The target is a DUF1573 domain-containing protein from Bacteroidota, and the sequence used may represent a single domain of it.

Target sequence: MKNLAFTLWLMMASAMISFAQTTEEKKVDPDAAEIVFTETTHDYGKIKFGADCEFDFEFKNSGKTDLLLTNVRPSCGCTAVTGWQEIGPVKKGKKAKIKIKYDSKRVGPFNKTITVTSNAKNDPVILTIKGEIEPQVRTEN

Starting binder, a 79-residue minibinder: SKEELKEFIKELLKEQIEEQKKQIKLDIKRIFEAIESAKNGRASKKEAKRVIMKIIQQMIQHIIMIIILKELLKEVENQ

The site centers on target residues D66 to N71 and W84 to K91, with N119 alongside. The binder faces it with two helices and their connecting loop. All structures and binding outcomes here are computed predictions, not measurements. Each step modifies the baseline, the best design so far.

## Step 1: positions 33, 43 and 50

With E to W at position 33, A to I at position 43 and R to Q at position 50, the binder is predicted to engage the target more strongly. In its first helix, E33 rests only on target P89, whereas the broad W ring also covers I87 and G88. The binder's loop residue I43 now packs against target D66, while position 50 makes no lasting contact. Binder K54 gains a salt bridge to target D123, although binder Q23 loses its hydrogen bond to target Q85. Added packing plausibly helps, but the credit cannot be divided. All three changes enter the baseline.

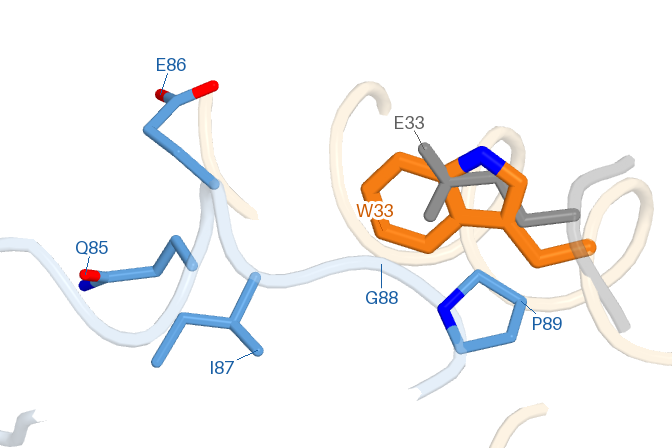
E to W at position 33 beside target Q85 to P89, with the old side chain gray, the new one orange and target residues blue. In every panel, a dashed line is a polar contact in that particular model; the text counts only contacts that most of the models share.

## Step 2: position 43

I to R at position 43 is expected to lower affinity sharply. I43 lies against target D66, so a positive charge might seem suitable, yet no reliable pose emerges. A compact nonpolar group may fit this loop better, though no contacts are available to confirm it.

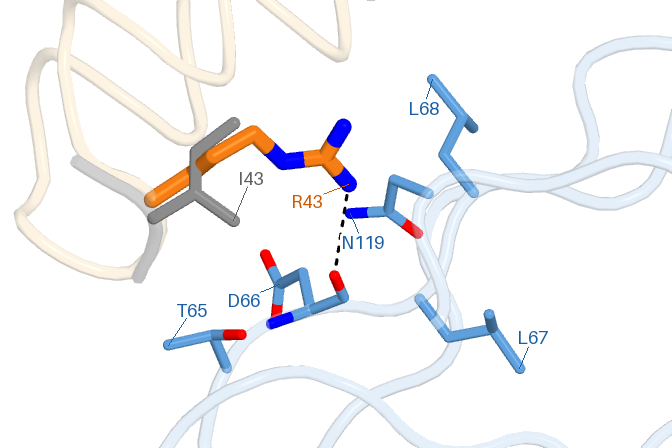
I to R at position 43, with target T65 to L68 and N119.

## Step 3: position 33

If the binder takes on W to H at position 33, its predicted engagement is impaired. The smaller, more polar ring keeps target G88 and P89 but loses I87, and binder K54 loses its salt bridge. This patch appears to reward a large nonpolar face.

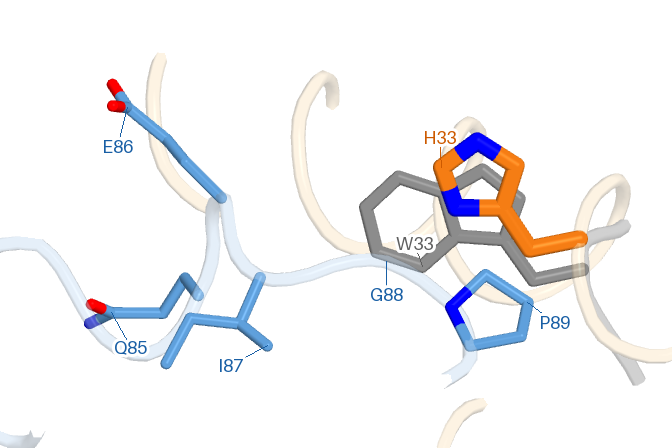
W to H at position 33, with target Q85 to P89.

## Step 4: positions 30, 42 and 51

The variant with R to M at position 30, R to E at position 42 and V to I at position 51 is predicted to bind far worse. Binder M30 still touches target W84 but lacks R30's hydrogen bonds to the target backbone. Binder E42 replaces a salt bridge to target D66 with like charges, and I51 loses target L68. Any of these could contribute.

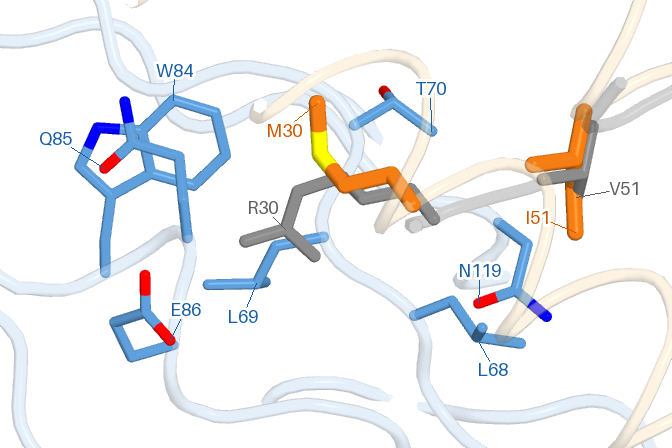
R to M at position 30 and V to I at position 51, with target L68 to T70, W84 to E86 and N119.

## Step 5: position 55

Predicted affinity improves after I to L at position 55. In the binder's second helix, I55 only grazes target T70, whereas L55 packs against it. Branching farther from the backbone presumably brings the nonpolar bulk within reach. This variant becomes the baseline.

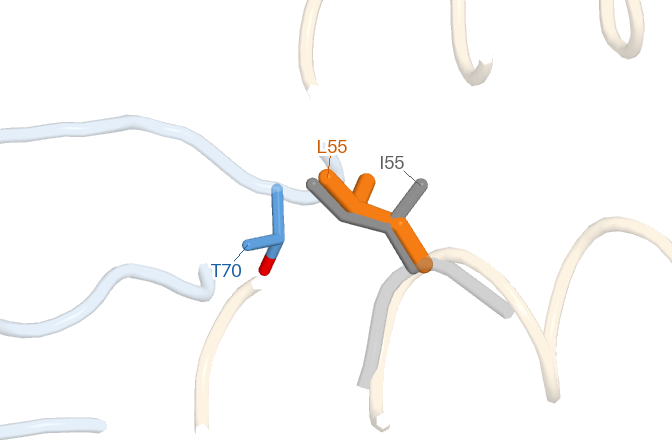
I to L at position 55, with target T70.

## Step 6: positions 30, 37 and 47

R to S at position 30, S to G at position 37 and E to S at position 47 seem to hurt modelled binding badly. No credible pose results. The changes remove both the long side chain that reaches target W84 and Q85 and the hydroxyl suited to bonding with target D66.

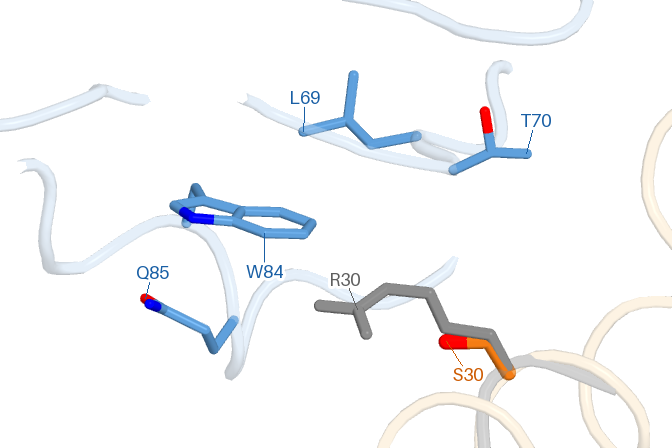
R to S at position 30, overlaid on the baseline pose, with target L69, T70, W84 and Q85.

## Step 7: position 47

With E to Q at position 47, the binder is predicted to engage the target about as strongly as before. The neutral amide replaces a like-charge approach to target D29 with a hydrogen bond. That repulsion apparently costs little, and the baseline keeps E47.

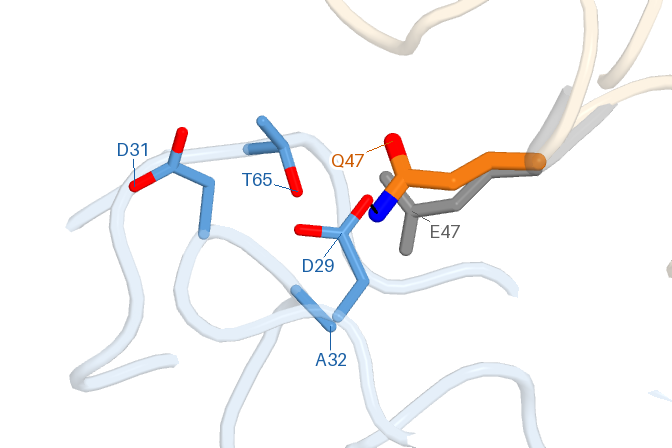
E to Q at position 47, with the baseline overlaid on the new pose beside target D29, D31, A32 and T65.

## Step 8: positions 37, 42 and 47

S to T at position 37, R to E at position 42 and E to A at position 47 are expected to lower affinity greatly. Binder positions 37 and 42 both lose their bonds to target D66, which binder A47 now touches in a shifted pose. Releasing this likely anchor may explain why binder Q58 also loses its hydrogen bond to the backbone of target T70.

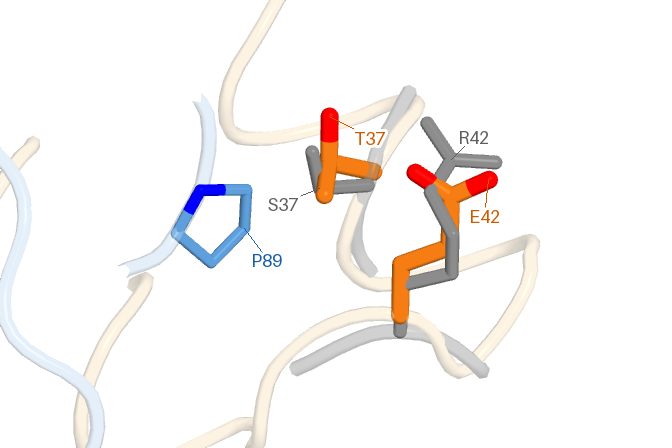
R to E at position 42 and S to T at position 37, with the baseline overlaid on the new pose beside target P89.

## Step 9: position 19

If the binder takes on E to Q at position 19, engagement is expected to be preserved. Neither residue makes sustained contact with the target, so the charge here appears unimportant. The change is not retained.

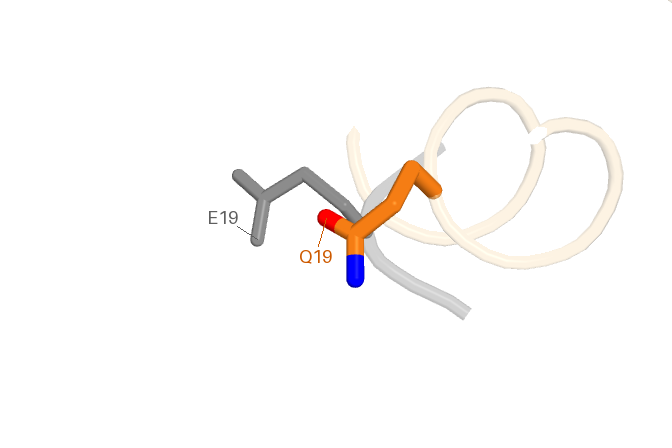
E to Q at position 19, with no target residue near enough to draw.

## Step 10: positions 42, 47 and 54

The variant with R to H at position 42, E to K at position 47 and K to L at position 54 is predicted to bind worse. Binder H42 hydrogen-bonds to target D66 and K91, K47 only brushes target N119, and L54 still packs on target T70. However, the salt bridges to target D66 and D123 disappear, a plausible cause.

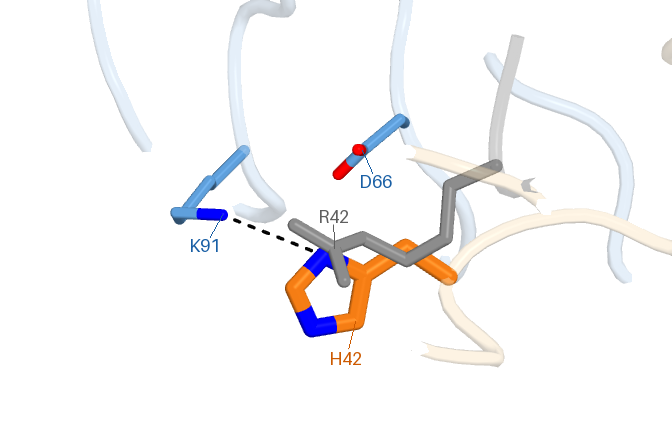
R to H at position 42, with target D66 and K91.

## Step 11: positions 30, 47 and 58

Predicted affinity falls steeply after R to F at position 30, E to I at position 47 and Q to E at position 58. No dependable pose is found. Binder F30 and E58 lack the side-chain donors suited to the backbone of target Q85 and T70, respectively, which may contribute.

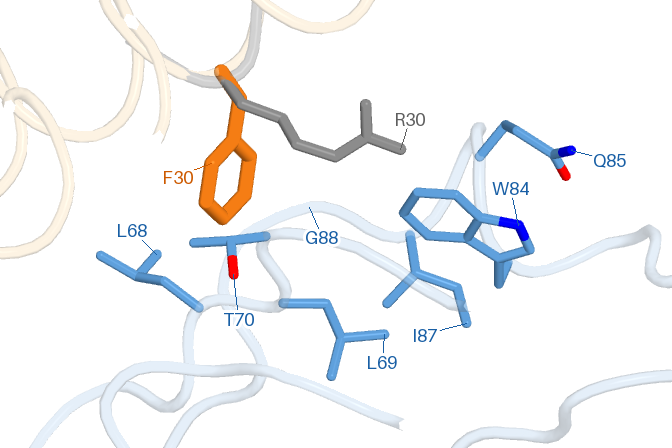
R to F at position 30, overlaid on the baseline pose, with target L68 to T70, W84, Q85, I87 and G88.

## Step 12: position 30

R to S at position 30 alone seems to hurt modelled binding severely. Binder R30 lies across target T70 and W84 and bonds to the Q85 backbone, while the short S30 scarcely reaches target L69. Binder W33 also loses target I87. This isolated change suggests that R30's length and polar tip support the surrounding interface.

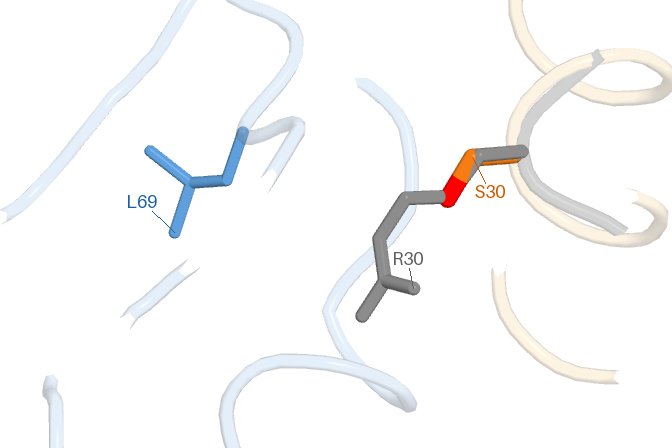
R to S at position 30, with the baseline overlaid on the new pose beside target L69.

## Step 13: positions 30, 54 and 55

With R to L at position 30, K to R at position 54 and L to M at position 55, the binder is predicted to engage the target less strongly. All three new residues pack on target T70. Binder R54 keeps the salt bridge to target D123 and adds hydrogen bonds, but approaches the like-charged target K26. Binder L30 loses target W84 and Q85, which may outweigh those gains.

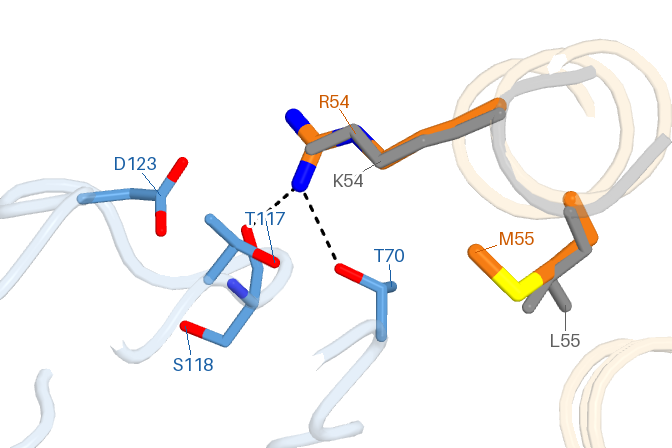
K to R at position 54 and L to M at position 55, with target T70, T117, S118 and D123.

## Step 14: positions 37, 42 and 43

S to K at position 37, R to Q at position 42 and I to H at position 43 are expected to lower affinity drastically. No trustworthy pose remains. All three original residues contact target D66, so disruption there is a reasonable inference, although the individual effects are unresolved.

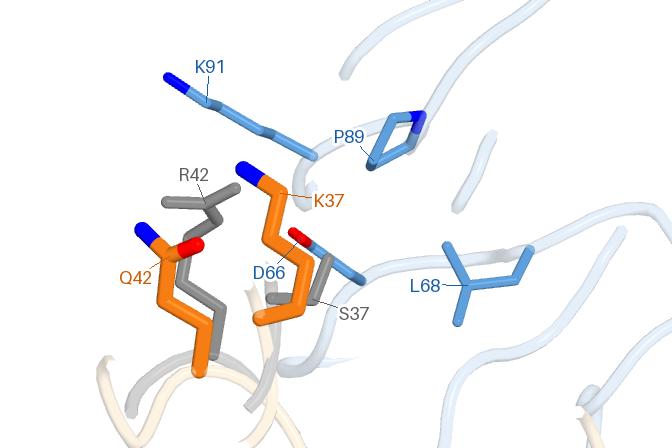
R to Q at position 42 and S to K at position 37, overlaid on the baseline pose, with target D66, L68, P89 and K91.

## Step 15: position 34

If the binder takes on A to S at position 34, its computed engagement stays about the same. Both small residues only skim target L68, and the hydroxyl finds no target partner. The baseline keeps A34.

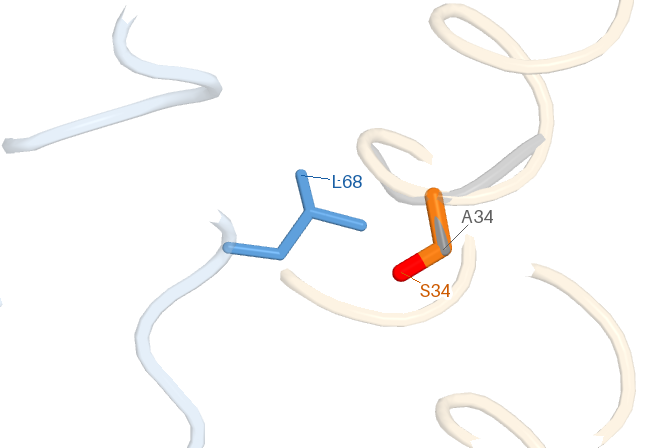
A to S at position 34, with the baseline overlaid on the new pose beside target L68.

## Step 16: positions 30, 37 and 46

The variant with R to Q at position 30, S to E at position 37 and K to S at position 46 is expected to bind much worse. Binder Q30 bonds to the backbone of target L69 but loses W84 and Q85. Binder E37 puts a negative charge beside target D66, where S37 made a hydrogen bond. Position 46 stays off the interface, so the other two are likelier causes.

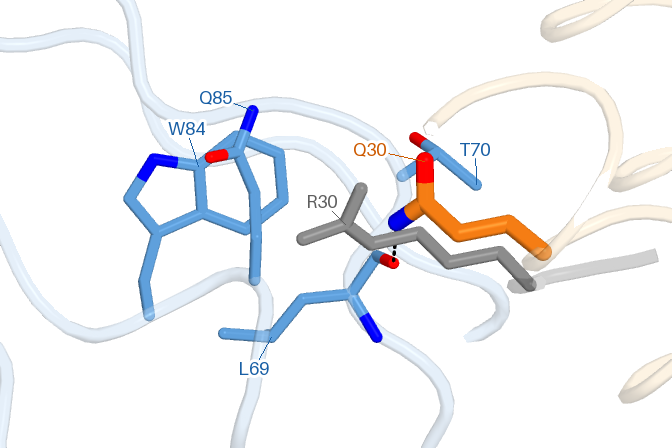
R to Q at position 30, with target L69, T70, W84 and Q85.

## The resulting design

The best design comes from step 5 and carries W33, I43, Q50 and L55. It is predicted to bind far better than the starting binder, with a confidently modelled interface.

Final sequence: SKEELKEFIKELLKEQIEEQKKQIKLDIKRIFWAIESAKNGRISKKEAKQVIMKLIQQMIQHIIMIIILKELLKEVENQ

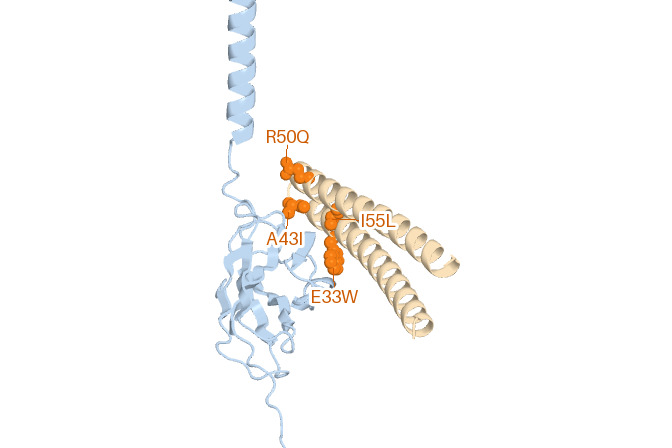
The final complex, with the target pale blue, the binder pale orange and side chains that differ from the start as orange spheres.

The predictions favor a long hydrogen-bond donor, R, at binder position 30, spanning target T70, W84 and Q85, and a large aromatic, W, at position 33 over target E86 to P89. Around target D66, they favor the binder's small polar S37, positive R42 and nonpolar I43. Target T70 suits binder L55 and the backbone hydrogen bond from Q58, while binder K54 pairs with target D123 and V51 covers target L68 and N119. The evidence for binder positions 37, 42, 51, 54 and 58 comes only from combined changes.

Conservative changes at binder positions 19, 34 and 47 appear neutral. The predictions argue against shortening R30, shrinking the ring at position 33, placing R at position 43 and, less certainly, bringing acidic side chains near target D66.